# Tuning a minibinder against a bacterial cold-shock protein

Target, a bacterial cold-shock protein: MATGTVKFFNDQKGFGFIKPEDGSNDVFVHRSNIETADQTLFDNQRVEFELGEGRKGPEAKNVRPL

Starting binder, 88 residues: MLSDEEILNRIMDLYLRIRDKMDDEDDSGYDEIIEEYKEITNLVIEYIRRNGFEGHHARQIIFIFSQVNRLFRLLIKRMEERKKKKLQ

Predicted complex (target, then binder):
């Protein structure tokens, strides 16, 4: 379980990036992994997430607002 | 031809298309990824020519371009590892 701040989220494209608190590389987030009713995030919003790994590099899973 | 907003939207669409192709386990998408990367590069150059580095979308475009470059480095690494295995 990690924490970070939303760098941006584009609602029409359904993706954004999270800046992790630990200073690691920014992490891609797709709306399908956002655990809110509207599956959206806001710039500068603090979140918790699970770091997933894949062929495209890291991706955020189970993203929740803090 | 494209507005500043349309340039940003196209760059974001191309980024997502590249990410999707990176999921494929075979090499079938490499040529398309290279062409999409070239298109993104040209769009970034066009935006900066019009607006400079202080334009309304400049920070987001530069950030997305940095993420495109990260994906492209992963692609190159995968191609080098595949080439190494064929030579063994």
């Amino acid at each position: 379980m990690a924490t970070g701040t939303v760098k941006f989220f584009n609602d029409q494209k359904g993706f954004g990036f999270i800046k992790p608190e630990d200073g690691s590389n920014d992490v891609f987030v797709h709306r399908s992994n956002i655990e809110t009713a509207d599956q959206t995030l806001f710039d500068n919003q603090r979140v918790e997430f699970e770091l997933g790994e894949g062929r495209k590099g890291p991706e955020a899973k189970n993203v929740r607002p803090l | 031809m494209l507005s500043d907003e349309e340039i940003l939207n196209r760059i974001m669409d191309l980024y997502l298309r590249i990410r999707d192709k990176m999921d494929d386990e075979d090499d079938s998408g490499y040529d398309e990824i290279i062409e999409e990367y070239k298109e993104i590069t040209n769009l970034v150059i066009e935006y900066i020519r019009r607006n400079g580095f202080e334009g309304h979308h400049a920070r987001q475009i530069i950030f997305i371009f940095s993420q495109v470059n990260r994906l492209f480095r992963l692609l190159i690494k995968r191609m080098e590892e595949r080439k190494k295995k064929k030579l063994q």

The site is an aromatic patch on the target's strands (Phe8, Phe15, Phe17 and Phe28), bordered by polar residues including Lys13, Asp26, Arg55, Lys56 and Glu59. The binder lays helices 1 and 3 across it, while the loop after helix 1 reaches the target's Arg55.

All structures here are computed, and every effect is judged from the modelled interface rather than measured. Each mutant carries swaps in the binder and is compared with the baseline, the best design so far.

## 1. D13E/D23E

D13E/D23E is predicted to weaken binding. Both swaps lengthen an acidic side chain on helix 1. Glu23 keeps the salt bridge to target Lys56, but Glu13 only grazes target Lys13, with which Asp13 pairs. Reach may matter here as well as charge.

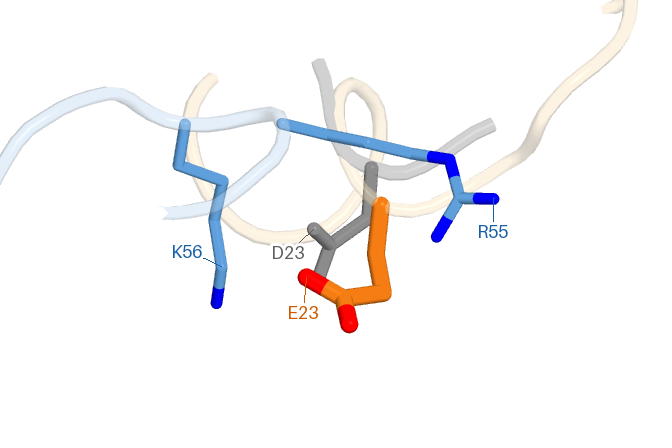
D23E beside target Arg55 and Lys56, with the old side chain gray, the new one orange and target residues blue. Dashes in these pictures mark polar contacts in a single prediction; a bond that most other predictions lack is treated as absent in the text.

## 2. R19V/L74A

With R19V/L74A, predicted binding falls sharply. In the baseline, binder Arg19 lies against target Phe28 and Lys56 and forms a salt bridge with Glu59, while binder Leu74 also touches Lys56. The mutant has no reliable placement, plausibly because the shorter side chains cannot span these gaps.

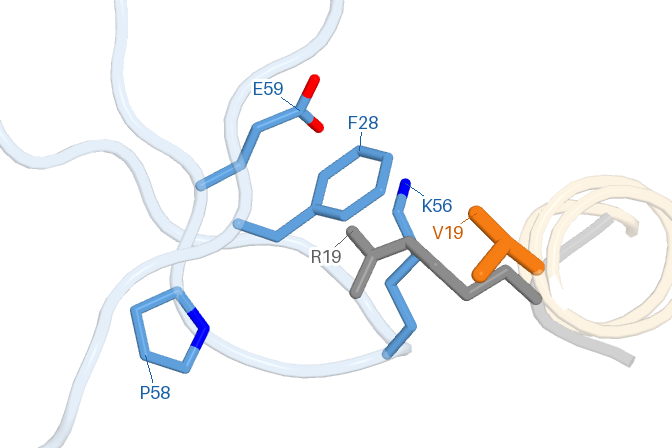
R19V with target Phe28, Lys56, Pro58 and Glu59.

## 3. L16S/D23N

L16S/D23N is expected to weaken binding greatly, and its position on the target becomes uncertain. Small, polar serine replaces the leucine covering target Phe15 and Phe28, and asparagine removes the charge that pairs with target Lys56. Either change could contribute.

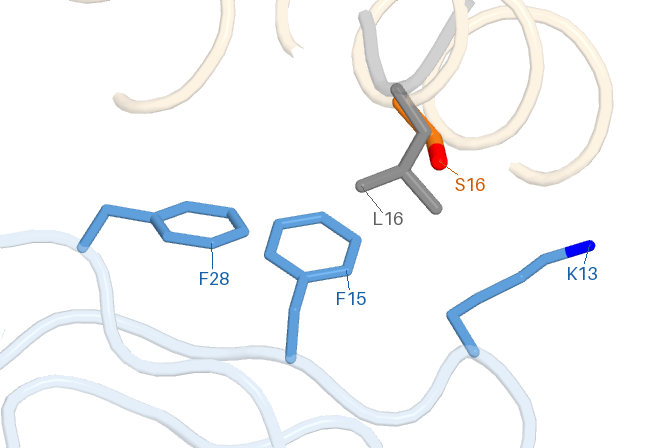
L16S, overlaid on the earlier pose, with target Lys13, Phe15 and Phe28.

## 4. E25H/Q60E

Binding is predicted to weaken with E25H/Q60E. In the binder's loop, His25 still rests against target Arg55 and adds a hydrogen bond to it. On helix 3, Glu60 skims target Phe8, as Gln60 does, and also Asn10. The contacts do not explain the decline, though moving a negative charge from beside an arginine to beside an aromatic ring may be unfavorable.

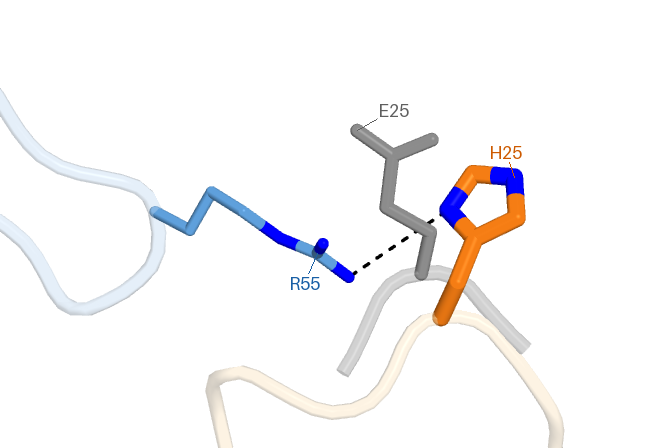
E25H next to target Arg55.

## 5. E25W/L71G

E25W/L71G brings a large predicted loss of binding. Binder Glu25 and Leu71 touch target Arg55 and Lys56 respectively, but neither replacement holds a steady contact. The salt bridge from binder Asp23 to Lys56 also disappears. New contacts with target Asp43 and Phe8 apparently cannot offset the looser hold on this basic loop.

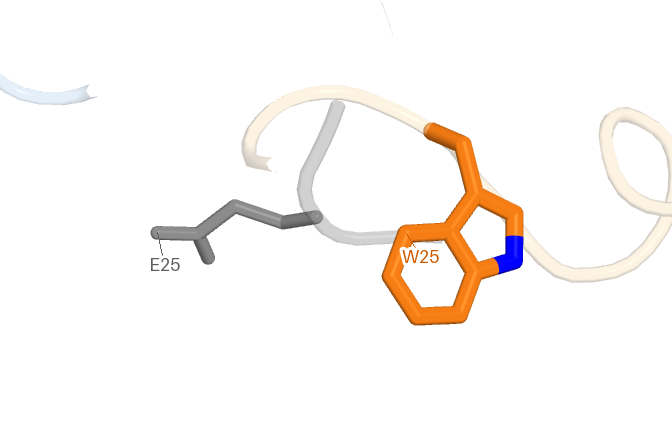
E25W, with the old binder overlaid on the new pose and no target residue close enough to draw.

## 6. Y15W/L71I

Y15W/L71I is predicted to weaken binding severely, leaving no dependable model of the complex. Binder Tyr15 sits among target Phe15, Phe17 and Phe28, where tryptophan may be too bulky. Isoleucine also branches closer to the backbone than Leu71, which could disturb the packing against target Lys56.

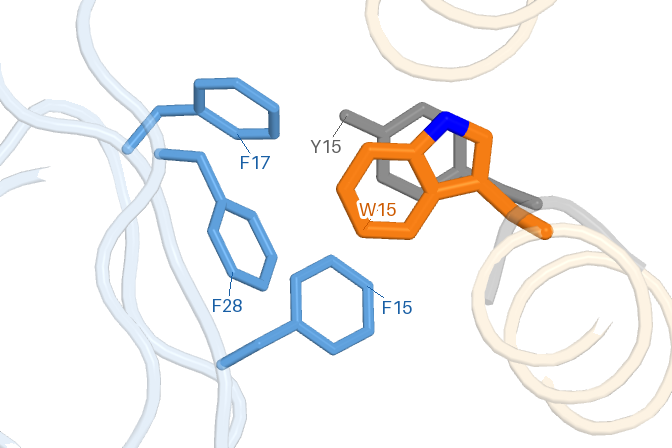
Y15W among target Phe15, Phe17 and Phe28.

## 7. R19Q/E25K

Predicted binding is much weaker for R19Q/E25K. Binder Gln19 preserves the packing against target Phe28 and Lys56 but loses the salt bridge to Glu59. Binder Lys25 no longer stays against target Arg55, as might be expected of like charges. Both swaps probably worsen the electrostatic match.

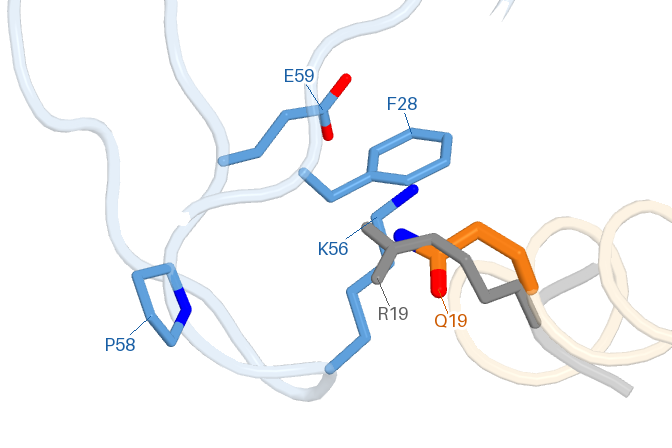
R19Q with target Phe28, Lys56, Pro58 and Glu59.

## 8. F63V/Q67N

F63V/Q67N is predicted to strengthen binding greatly and becomes the baseline. On helix 3, Val63 retains the contacts of Phe63 with target Lys7, Phe8 and Phe17, but leaves Asp26. Binder Asn67 still meets Phe17 and now hydrogen-bonds to that aspartate.

Elsewhere, binder Gln60 settles against target Phe8 and hydrogen-bonds to Asn10, and binder Arg19 bonds to the backbone of target Lys56, although binder Asp23 loses its salt bridge. The smaller pair may let the helix seat better, but neither swap can be credited alone.

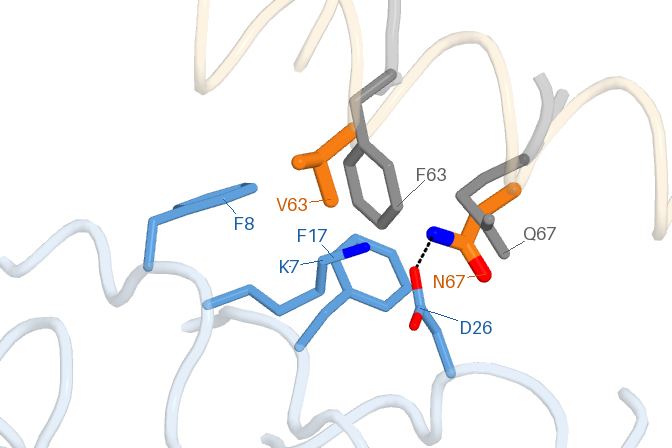
F63V/Q67N facing target Lys7, Phe8, Phe17 and Asp26.

## 9. E5I/M12Y

The model predicts weaker binding for E5I/M12Y. Ile5 gives up a faint contact with target Gln12. Tyr12 touches the same target residues as Met12 (Phe8, Asn10, Lys13 and Phe15), but the hydrogen bond from binder Gln60 to Asn10 is lost. A rigid ring may fit this corner less well than flexible methionine.

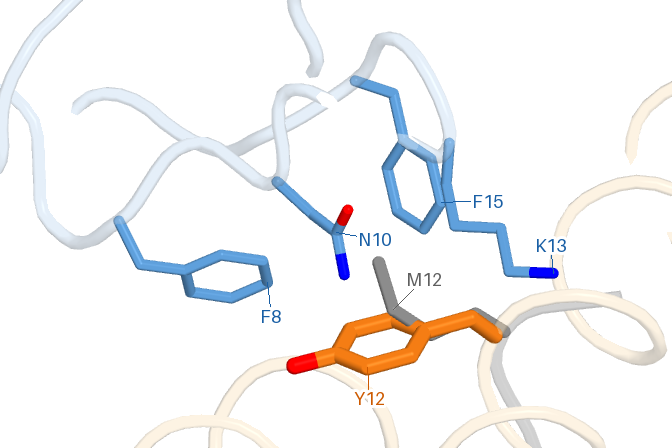
M12Y with target Phe8, Asn10, Lys13 and Phe15.

## 10. N9Q/Q60F

N9Q/Q60F sharply weakens predicted binding, and the binder can no longer be placed with confidence. Phenylalanine might suit target Phe8, but its side chain cannot reproduce the hydrogen bond from Gln60 to target Asn10. The other swap lengthens a residue resting on target Lys13 and may share the responsibility.

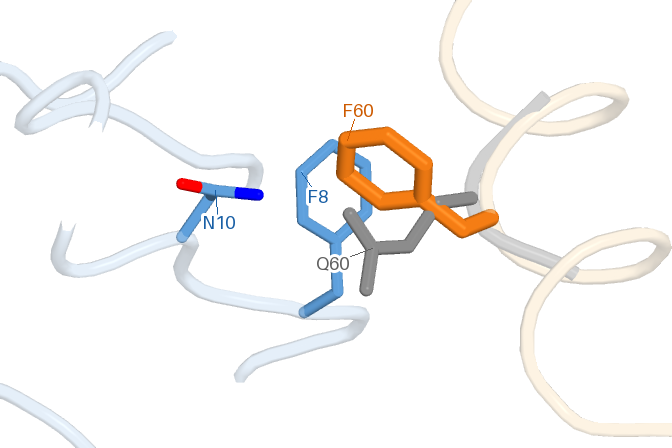
Q60F, overlaid on the earlier pose, beside target Phe8 and Asn10.

## 11. R59H/I64V

R59H/I64V is predicted to strengthen binding and joins F63V/Q67N in the baseline. Binder His59 keeps the hydrogen bond to the backbone of target Lys7, and Val64, like Ile64, packs against target Phe8. These unchanged partners leave the gain unexplained, though less bulk, or less positive charge near Lys7, could help.

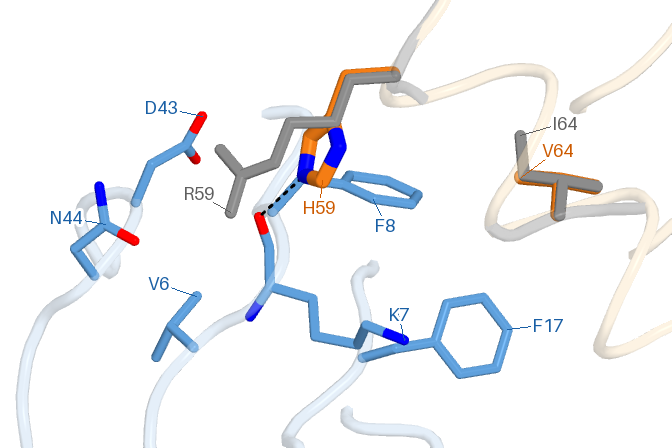
R59H/I64V with target residues including Lys7, Phe8, Phe17 and Asp43.

## 12. S3T/K38L

S3T/K38L leaves predicted binding essentially unchanged, so the baseline stands. Neither the N-terminal position nor the helix 2 position steadily touches the target, before or after. A backbone hydrogen bond appears between binder Glu25 and target Arg55 without evident benefit.

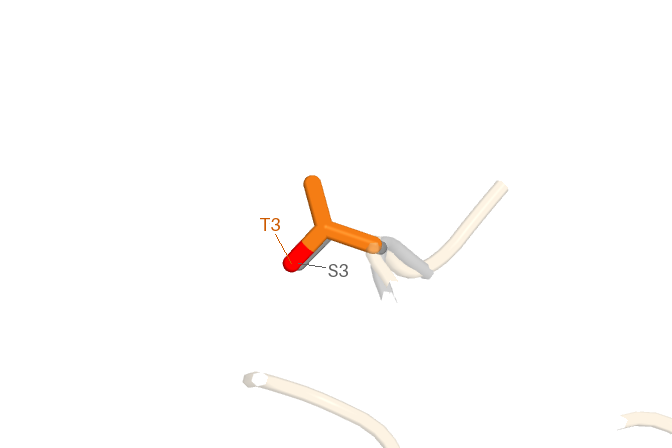
S3T, with no target residue near enough to draw.

## 13. Y15L/H59Y

A steep drop in binding is predicted for Y15L/H59Y, whose placement is unreliable. Leucine removes the binder's ring from among target Phe15, Phe17 and Phe28, while the larger Tyr59 may disrupt the bond to the backbone of target Lys7. Together with mutant 6, this suggests a specific fit for Tyr15, although both mutants carry a second swap.

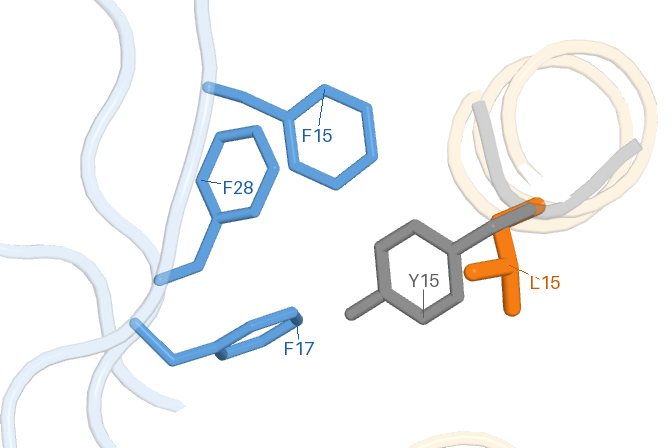
Y15L, overlaid on the earlier pose, with target Phe15, Phe17 and Phe28.

## 14. E35G/I76L

E35G/I76L makes little difference to predicted binding and is not kept. These positions, on helices 2 and 3, have no lasting target contact in either design. Binder Glu25 gains a salt bridge to target Arg55, but exposed ion pairs often contribute little.

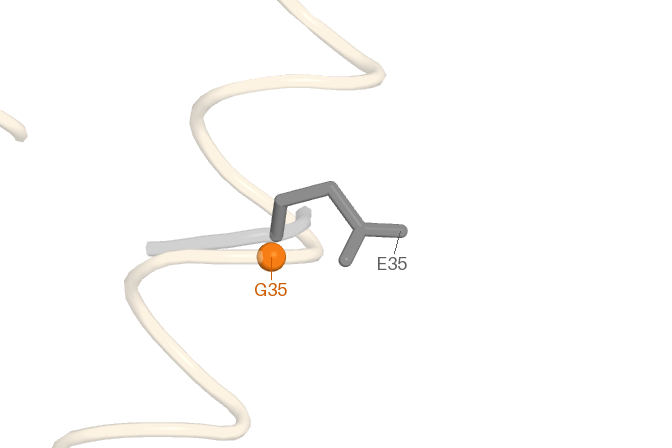
E35G, with no target residue within drawing range.

## 15. D24P/Y30D

With D24P/Y30D, modelled binding holds about level and the baseline stays. Binder Pro24 packs against target Arg55, replacing the backbone hydrogen bond of Asp24, while position 30 remains off the interface. Binder Asp20 and Asp23 gain salt bridges to target Lys56 and Arg55 respectively, and binder Arg19 shifts its backbone partner from Lys56 to Pro58. This edge seems to allow comparable arrangements.

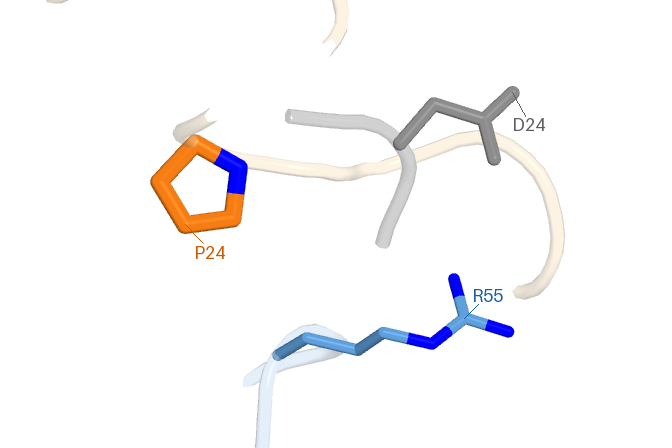
D24P beside target Arg55, with the old binder overlaid on the new pose.

## 16. M79V/K84A

M79V/K84A is predicted to be roughly neutral for binding and is set aside. Both swaps shorten side chains near the end of helix 3 that make no steady target contact. Binder Arg82 approaches target Arg55 at no apparent cost, despite their like charges.

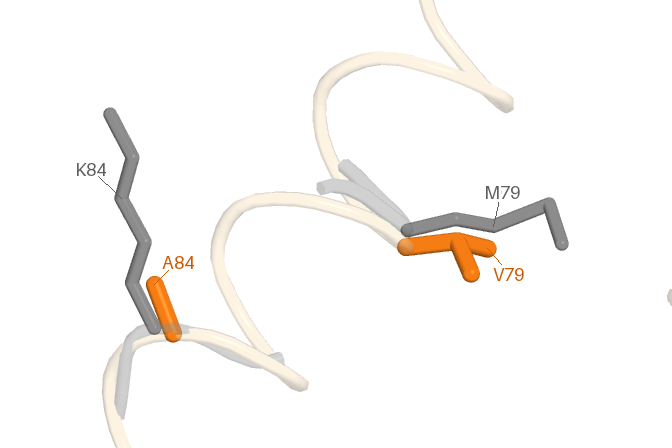
M79V/K84A, with no target residue close enough to show.

## 17. N67R/R78Y

N67R/R78Y is expected to weaken binding drastically, and no trustworthy pose emerges. Arginine could in principle pair with target Asp26, but may be too long for the space Asn67 fills between it and Phe17. Tyrosine replaces binder Arg78, which hydrogen-bonds to the backbone of target Arg55 despite their like charges. The two effects cannot be separated.

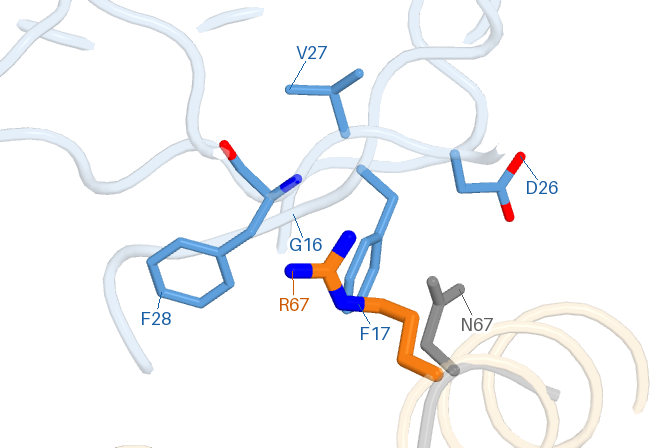
N67R, overlaid on the earlier pose, with target Phe17, Asp26 and Phe28.

## What this target wants from a binder

The best design is mutant 11, carrying R59H/F63V/I64V/Q67N. It has a confidently modelled interface and is predicted to bind far more strongly than the start.

Final binder: MLSDEEILNRIMDLYLRIRDKMDDEDDSGYDEIIEEYKEITNLVIEYIRRNGFEGHHAHQIIVVFSNVNRLFRLLIKRMEERKKKKLQ

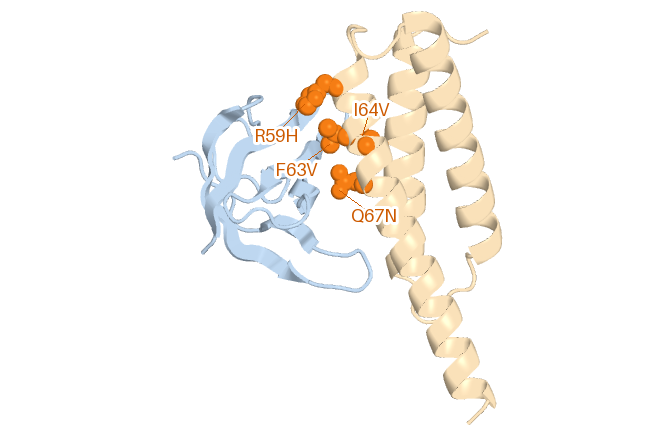
The final complex, with the target pale blue, the binder pale orange and side chains differing from the start as orange spheres.

Because swaps come in pairs, preferences at single positions are inferences. On binder helix 1, the predictions favor flexible Met12, aromatic Tyr15 and hydrophobic Leu16 over the target's phenylalanines. Beside them, they favor short, acidic Asp13 for target Lys13 and long, basic Arg19 for target Glu59.

On helix 3, they favor compact valines at 63 and 64 against target Phe8, flanked by hydrogen-bonding residues: binder His59 for the Lys7 backbone, Gln60 for Asn10 and Asn67 for Asp26. Binder Arg78, which reaches the backbone of target Arg55, also appears worth keeping.

The predictions disfavor larger rings at binder positions 12, 15, 59 and 60, shorter side chains at 15, 16 and 19, arginine at 67, and a basic or aromatic replacement for Glu25. Swaps away from the interface and extra salt bridges to the target's basic loop offer little. What the predictions favor most is a close fit over the aromatic patch, with well-placed hydrogen bonds around its rim.